Designing a minibinder against a STAS/SEC14 domain-containing protein from Thalassotalea

Target sequence: MLNVTLQPNYGVVIFELDGQLSVQDFIHAAHKIDPYIDHAGGLKGGLVCVLGWPVWESFAAFSQHLAFIRNHHHHMAKVAIVSNSTSFKLFAPIYGTSLQCQIKCFAIDAIESGKDWILAD

Starting binder: SELTKEEKKILKRIFKKVGKFAKKVEDGDYNEKSFQKFLKDVAKDIKEYYKESGLEGDDKEYRIVAGLLLIPFVNFGDSFKKKLIKQLQ

This is the structural model for those sequences.
């Protein structure tokens, strides 16, 4: 499941990942954030909360995830990953230097620190 | 702190496999079966990397991370791969 909460007053989107990810999950996410991006010109950042390890329902769901990232990464200046997984801590900084956005990891109990980091100048 | 020689070796092996499969994805030369085989194969190396780093995950975590590592290789191509591999020098 992918839950999307848009906070338009801050220009922040919150993604909550838990369990199976479907094609429709990513279509719904795009439908929710695209009107804001079109109106505002982009997002200050995205907060990605990994609540339980997601599993792509199918290769089609994985392909939709690829398309979602391709179409949206340049509209987010910062991405905060909130997870207790060391994999994100190990890989996100390495990947961040090759992307046009900053990526930083926070512990699952530090969601507000992730949001504060996105909003910092 | 800094990556050990063995950690770098495992990461280079991971990114070589990810890059090779990313090219198959770009060329349209893949299916559900080859995707699942890729996830399983790279998950073994991710588990090895965790163990070498003194860390422990689970099999679901390793497979999901394999797929997450694939996304930027497919989306951003050879320039991303070159930058990533250079960091392991």
């Amino acid at each position: 499941m992918l839950n999307v909460t848009l906070q338009p007053n801050y220009g922040v989107v919150i993604f909550e990942l838990d369990g199976q990810l479907s094609v429709q999950d990513f279509i719904h996410a795009a439908h929710k954030i695209d009107p804001y991006i079109d109106h505002a010109g982009g997002l200050k950042g995205g907060l990605v909360c990994v609540l339980g390890w997601p599993v792509w329902e199918s290769f089609a769901a994985f392909s939709q995830h690829l398309a979602f990232i391709r179409n949206h990464h340049h509209h987010m200046a910062k991405v905060a990953i909130v997870s207790n997984s060391t994999s994100f801590k190990l890989f996100a900084p390495i990947y961040g230097t090759s992307l046009q956005c900053q990526i930083k990891c926070f512990a699952i109990d530090a969601i507000e620190s992730g949001k504060d980091w996105i909003l910092a100048d | 702190s800094e990556l050990t020689k063995e950690e770098k070796k495992i990461l280079k092996r991971i990114f070589k496999k990810v890059g090779k499969f990313a090219k198959k994805v770009e060329d349209g030369d893949y299916n559900e079966k080859s995707f699942q085989k890729f996830l399983k194969d790279v998950a073994k190396d991710i588990k090895e990397y965790y163990k070498e780093s003194g860390l422990e995950g689970d099999d679901k975590e390793y497979r999901i991370v394999a797929g997450l590592l694939l996304i930027p290789f497919v989306n951003f191509g050879d320039s991303f791969k070159k930058k990533l591999i250079k960091q392991l020098q």

All structures and effects on binding below are computed estimates, presumably reasonable, rather than measurements.

Step 1. The binder received threonine in place of Asn75, which hydrogen-bonded to target Arg70, and leucine in place of Ile85, which had no lasting target contact. Predicted affinity was essentially unchanged, so the starting design remained the baseline, the best design so far. Thr75 lay against target Ile69 and His73, perhaps trading the hydrogen bond for comparable packing.

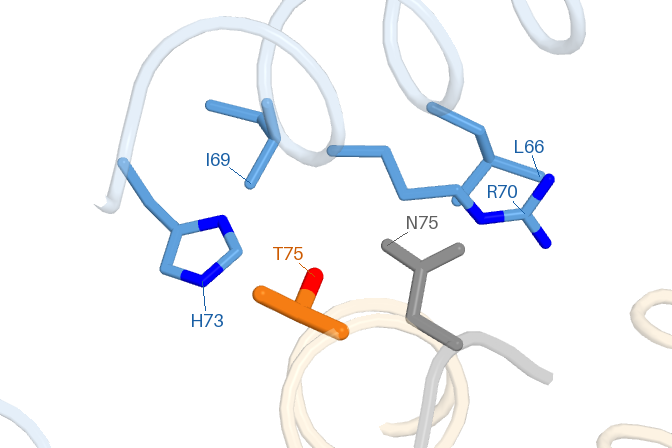
Threonine (orange) in place of Asn75 (gray), with target Leu66, Ile69, Arg70 and His73 (blue). Only one of the repeated predictions is pictured each time, with dashes for its possible hydrogen bonds; the text goes by what most predictions agree on, which may be fewer bonds.

Step 2. Valine went in place of Phe35, which rested on target Phe59 and Phe62, and proline in place of Arg63, which grazed target Trp56. The pair was expected to reduce affinity sharply and was discarded. The complex could not be modelled reliably. Lost aromatic packing, a proline disrupting helix 3, or both could have been responsible.

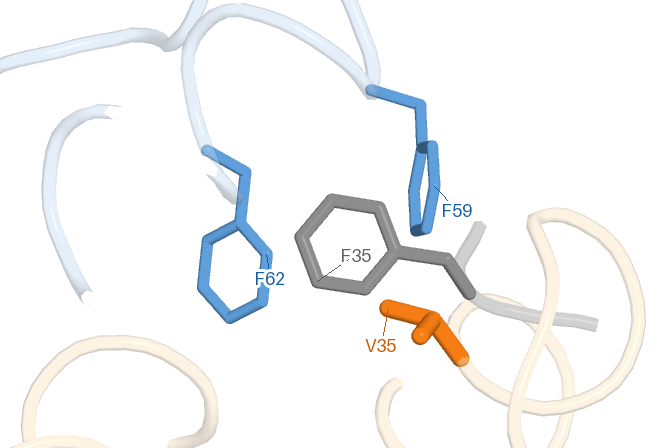
Valine in place of Phe35, with target Phe59 and Phe62.

Step 3. Methionine was tried in place of Leu69, which contacted target Phe91, with threonine in place of Gln87, which skimmed target Ile94 and Ser98. This was predicted to weaken binding, and the baseline stood. No dependable binding arrangement emerged, leaving the cause unclear.

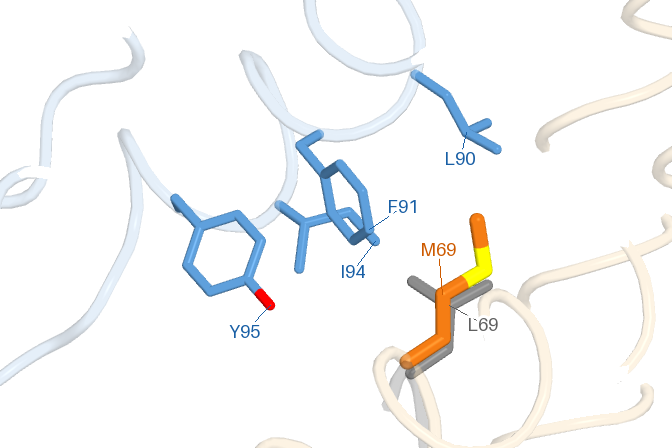
Methionine in place of Leu69, with target Leu90, Phe91, Ile94 and Tyr95.

Step 4. The binder took lysine in place of Leu55, a loop residue touching target Thr86, and isoleucine in place of Pro72, which met target Tyr95. The result was expected to be a stronger binder and became the baseline. Lys55 stayed on target Thr86, Ile72 met target Phe91, and binder Glu7 formed a salt bridge with target Lys89. Removing proline may have steadied helix 3 while adding hydrophobic surface, though neither replacement was tested alone.

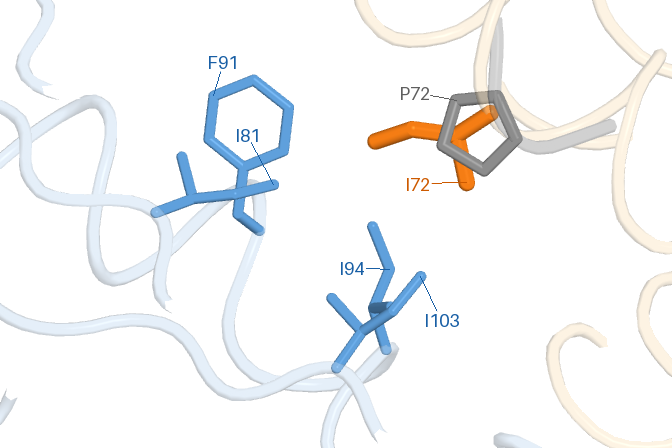
Isoleucine in place of Pro72, the old binder overlaid on the new pose, with target Ile81, Phe91, Ile94 and Ile103.

Step 5. Histidine went in place of both Ile71, nestled among target Phe62, His65, Leu66 and Ile69, and Asn75, now against target Ile69 and His73. These replacements were predicted to weaken binding greatly and were dropped. The binder could not be placed with confidence; polar rings may have suited this largely hydrophobic patch poorly.

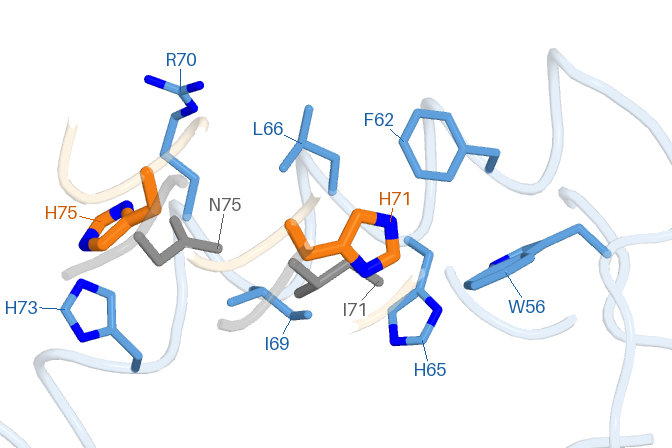
Histidines in place of Ile71 and Asn75, with target Phe62, His65, Leu66, Ile69 and His73.

Step 6. Glutamine was put in place of Lys55, beside target Thr86. Expected affinity hardly moved, and lysine stayed. Gln55 kept that contact, while the salt bridge from binder Glu7 to target Lys89 disappeared, suggesting that neither the bridge nor the charge at position 55 was essential.

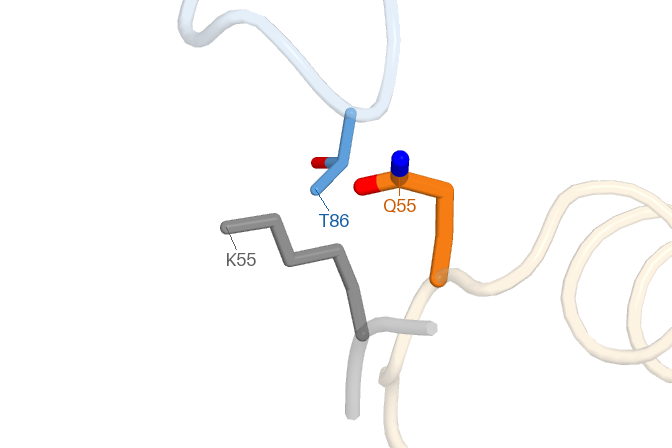
Glutamine in place of Lys55, with target Thr86.

Step 7. Helix 1 received tryptophan in place of Phe15, which leaned on target Pro93. The variant was expected to bind about equally well and was not kept. Trp15 touched the same proline, so the larger ring apparently added little.

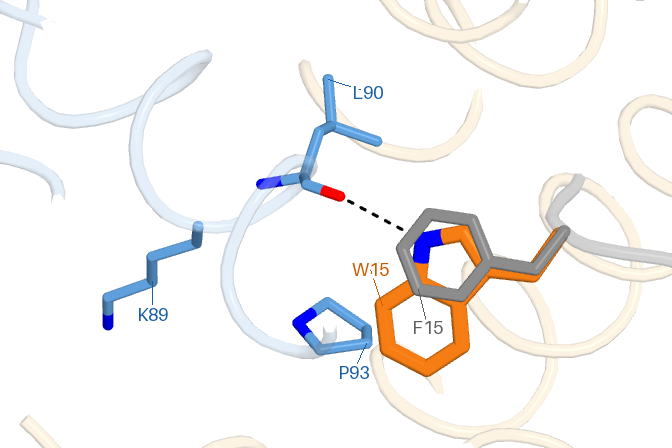
Tryptophan in place of Phe15, with target Lys89, Leu90 and Pro93.

Step 8. In helix 4, tyrosine went in place of Gln87, which now touched target Thr97. Predicted binding was similar, and the baseline held. Tyr87 lay on target Pro93 instead, plausibly exchanging one modest contact for another.

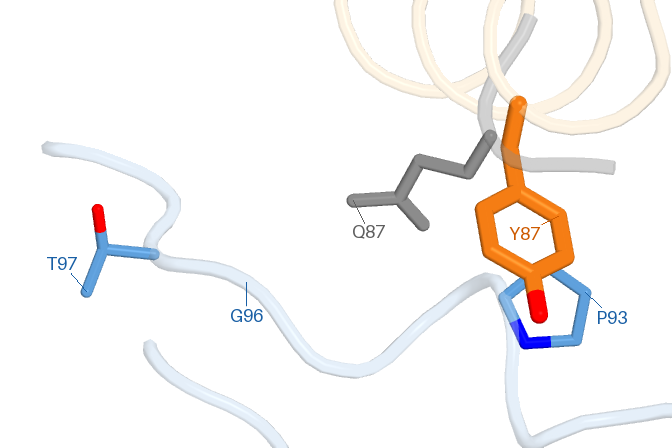
Tyrosine in place of Gln87, with target Pro93, Gly96 and Thr97.

Step 9. Tyrosine was introduced in place of Phe15, still on target Pro93, and threonine in place of Ile64, which contacted target Pro54 and Trp56. Together they were expected to enhance affinity, and both were carried forward. Tyr15 only brushed target Phe91 and Ile94. Thr64 kept isoleucine's partners, added target Trp53 and hydrogen-bonded to the backbone of target Pro54. That bond offered a plausible explanation, although the two replacements were not separated.

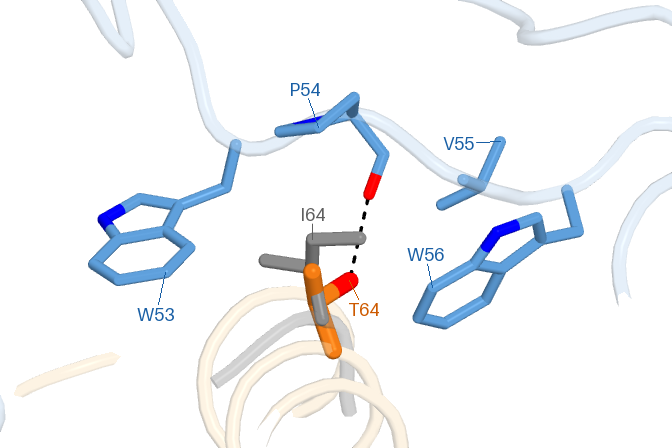
Threonine in place of Ile64, with target Trp53, Pro54, Val55 and Trp56.

Step 10. Leucine was tried in place of Phe76, which reached target His73, Ser98, Cys101 and Ile103. Little change in affinity was predicted, so phenylalanine remained. Leu76 made no persistent target contact, implying that the ring had contributed less than its reach suggested.

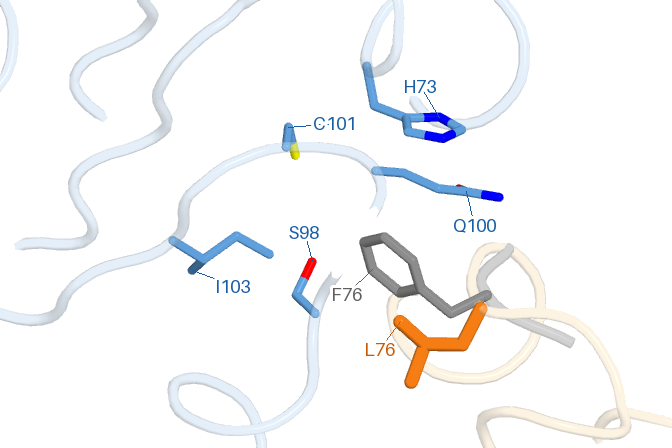
Leucine in place of Phe76, with target His73, Ser98, Gln100, Cys101 and Ile103.

Step 11. Helix 3 took leucine in place of Val65, which touched target Trp53. This single replacement was predicted to strengthen binding and entered the baseline. Leu65 retained that contact and extended to target Ser87, Leu90 and Phe91. The longer side chain probably filled hydrophobic space that valine could not reach.

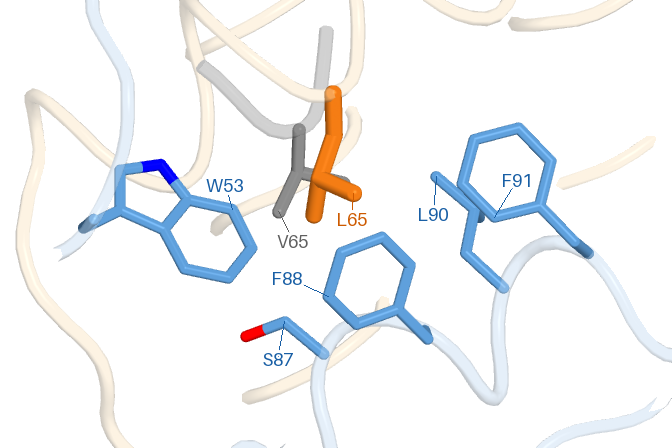
Leucine in place of Val65, with target Trp53, Ser87, Phe88, Leu90 and Phe91.

Step 12. Methionine went in place of Phe35, on target Phe59 and Phe62, and leucine in place of Phe80, on target Ile94 and Thr97. The variant was expected to be a far weaker binder and was set aside. Met35 kept both partners, whereas Leu80 scarcely reached its own. Losing either broad aromatic face may have loosened the packing.

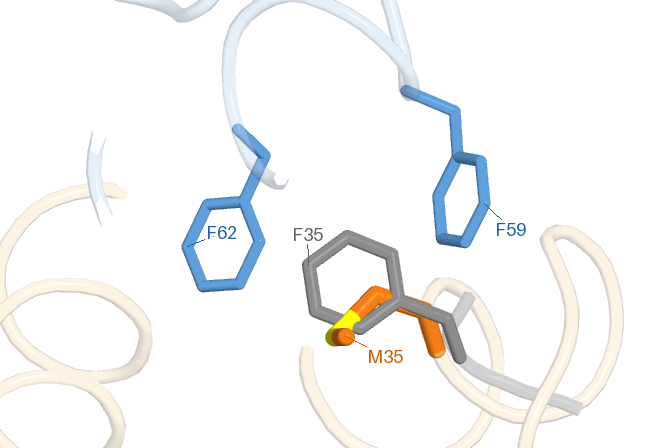
Methionine in place of Phe35, with target Phe59 and Phe62.

Step 13. The binder received methionine in place of Asn31, a loop residue grazing target Phe59, and tryptophan in place of Ile71, among target Phe62, His65, Leu66 and Ile69. This was expected to reduce affinity greatly, and neither was retained. Met31 had no stable target contact, Trp71 lost target His65, and binder Val74 and Phe76 lost target Leu66 and His73, respectively. The bulky indole may have pushed its neighbours away from the target.

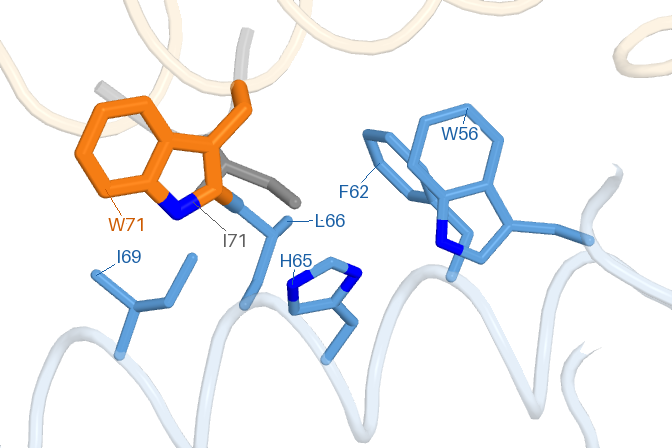
Tryptophan in place of Ile71, with target Trp56, Phe62, His65, Leu66 and Ile69.

Step 14. Tryptophan was put in place of both Phe35, against target Phe59 and Phe62, and Ile72, against target Phe91. Predicted affinity stayed about level, leaving the baseline unchanged. Both kept their partners, with Trp35 adding target Trp56 and Ser58, and Trp72 adding target Ile81 and Ile94. These sites seemed to accommodate large rings without net benefit.

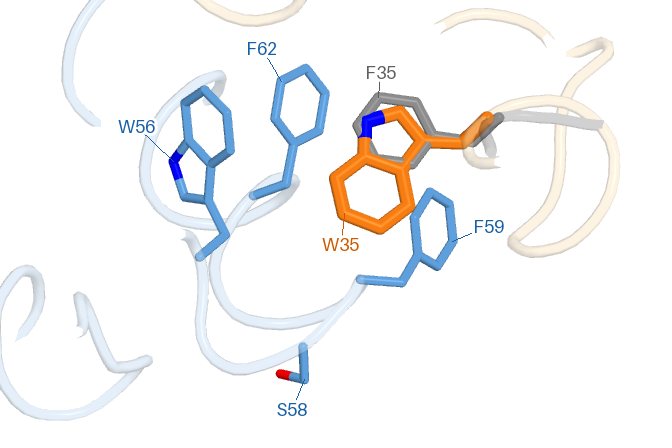
Tryptophan in place of Phe35, with target Trp56, Ser58, Phe59 and Phe62.

Step 15. Tryptophan went in place of Glu32, which touched target Phe59, and phenylalanine in place of Gln87, now hydrogen-bonded to target Thr97. The combination was predicted to weaken binding and was dropped. Trp32 added target Ser58, Phe87 shifted to target Pro93, and binder Phe80 and Leu84 lost target Thr97 and Ile94, respectively. Helix 4 may have loosened, but tyrosine had been tolerated at position 87, so the cause remained uncertain.

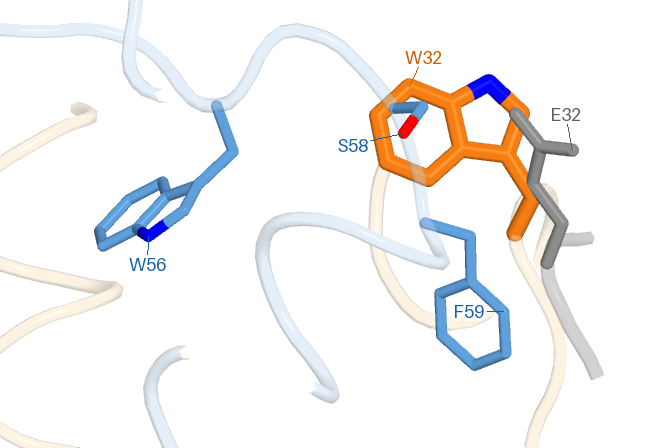
Tryptophan in place of Glu32, with target Trp56, Ser58 and Phe59.

Step 16. Phenylalanine was tried in place of Tyr50, on target Ser87, with valine in place of Asn75, on target Ile69, Arg70 and His73. Expected to enhance affinity, the pair joined the baseline. Phe50 added target Leu90, while Val75 kept asparagine's partners. Shedding polar groups at either site may have made burial less costly, consistent with the lack of gain from threonine, valine's polar counterpart, in step 1.

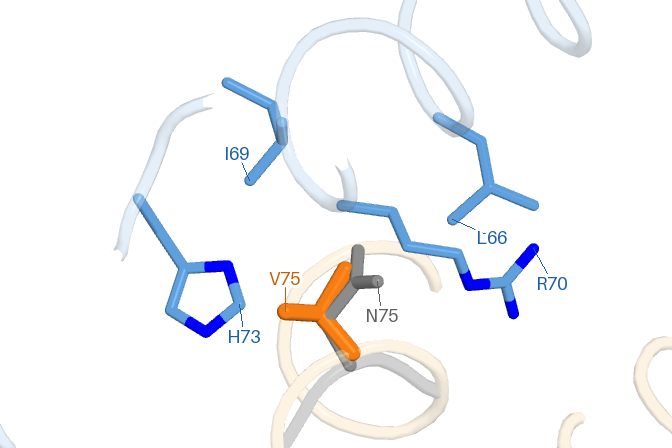
Valine in place of Asn75, with target Leu66, Ile69, Arg70 and His73.

Step 17. The binder took asparagine in place of Gln36, which had no regular target partner, and alanine in place of Lys60, which brushed target Trp53. Binding was predicted to stay much the same, and neither was adopted. Asn36 remained unengaged and Ala60 only skimmed target Trp53 and Val55, so both were probably too peripheral to matter.

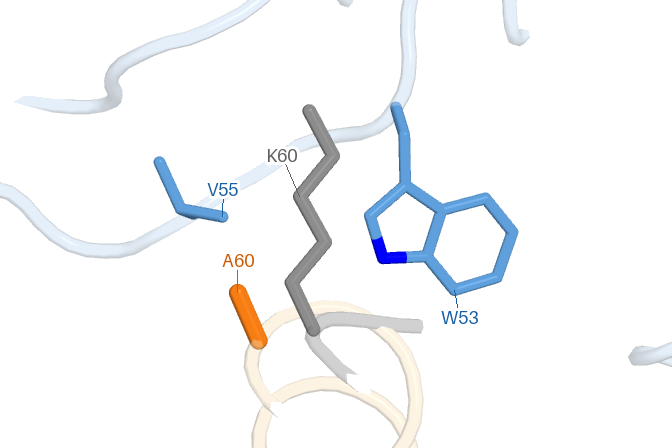
Alanine in place of Lys60, with target Trp53 and Val55.

The best design came from step 16 and was expected to be a far stronger binder than the start. It carried the replacements Tyr15, Phe50, Lys55, Thr64, Leu65, Ile72 and Val75.

Final binder: SELTKEEKKILKRIYKKVGKFAKKVEDGDYNEKSFQKFLKDVAKDIKEYFKESGKEGDDKEYRTLAGLLLIIFVVFGDSFKKKLIKQLQ

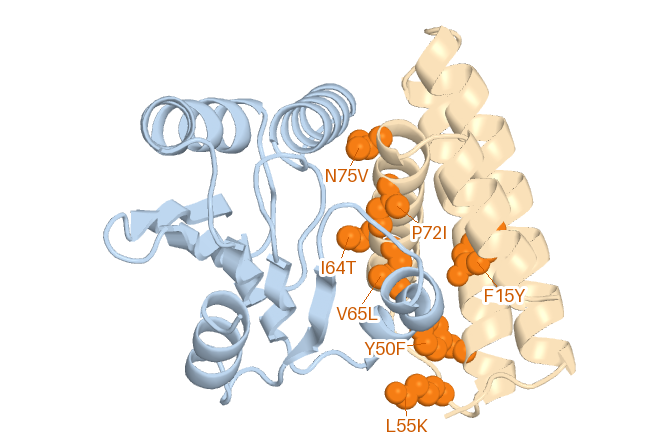
The final complex, with the target pale blue, the binder pale orange and side chains differing from the start as orange spheres.

The predictions favored a largely hydrophobic interface centred on binder helix 3. Its aliphatic Leu65, Leu68, Leu69 and Ile72 gathered around target Phe91, with leucine at 65 the one gain traced to a single replacement. Compact, branched Ile71 and Val75 suited the target surface from Phe62 to His73, while binder Thr64 supplied a small hydrogen-bonding side chain for target Trp53 and the Pro54 backbone. On the flanks, the favored designs had aromatic rings at binder position 35 against target Phe59 and Phe62, at 50 against target Leu90, and at 80 against target Ile94.

The warnings all came from paired replacements and were therefore tentative. The predictions argued most against histidine or tryptophan at binder position 71, histidine at 75, losing the rings at 35 and 80, and proline within helix 3. They also disfavored binder Met69 with Thr87, and Trp32 with Phe87, and gave no net reward for tryptophan's extra bulk at 15, 35 or 72.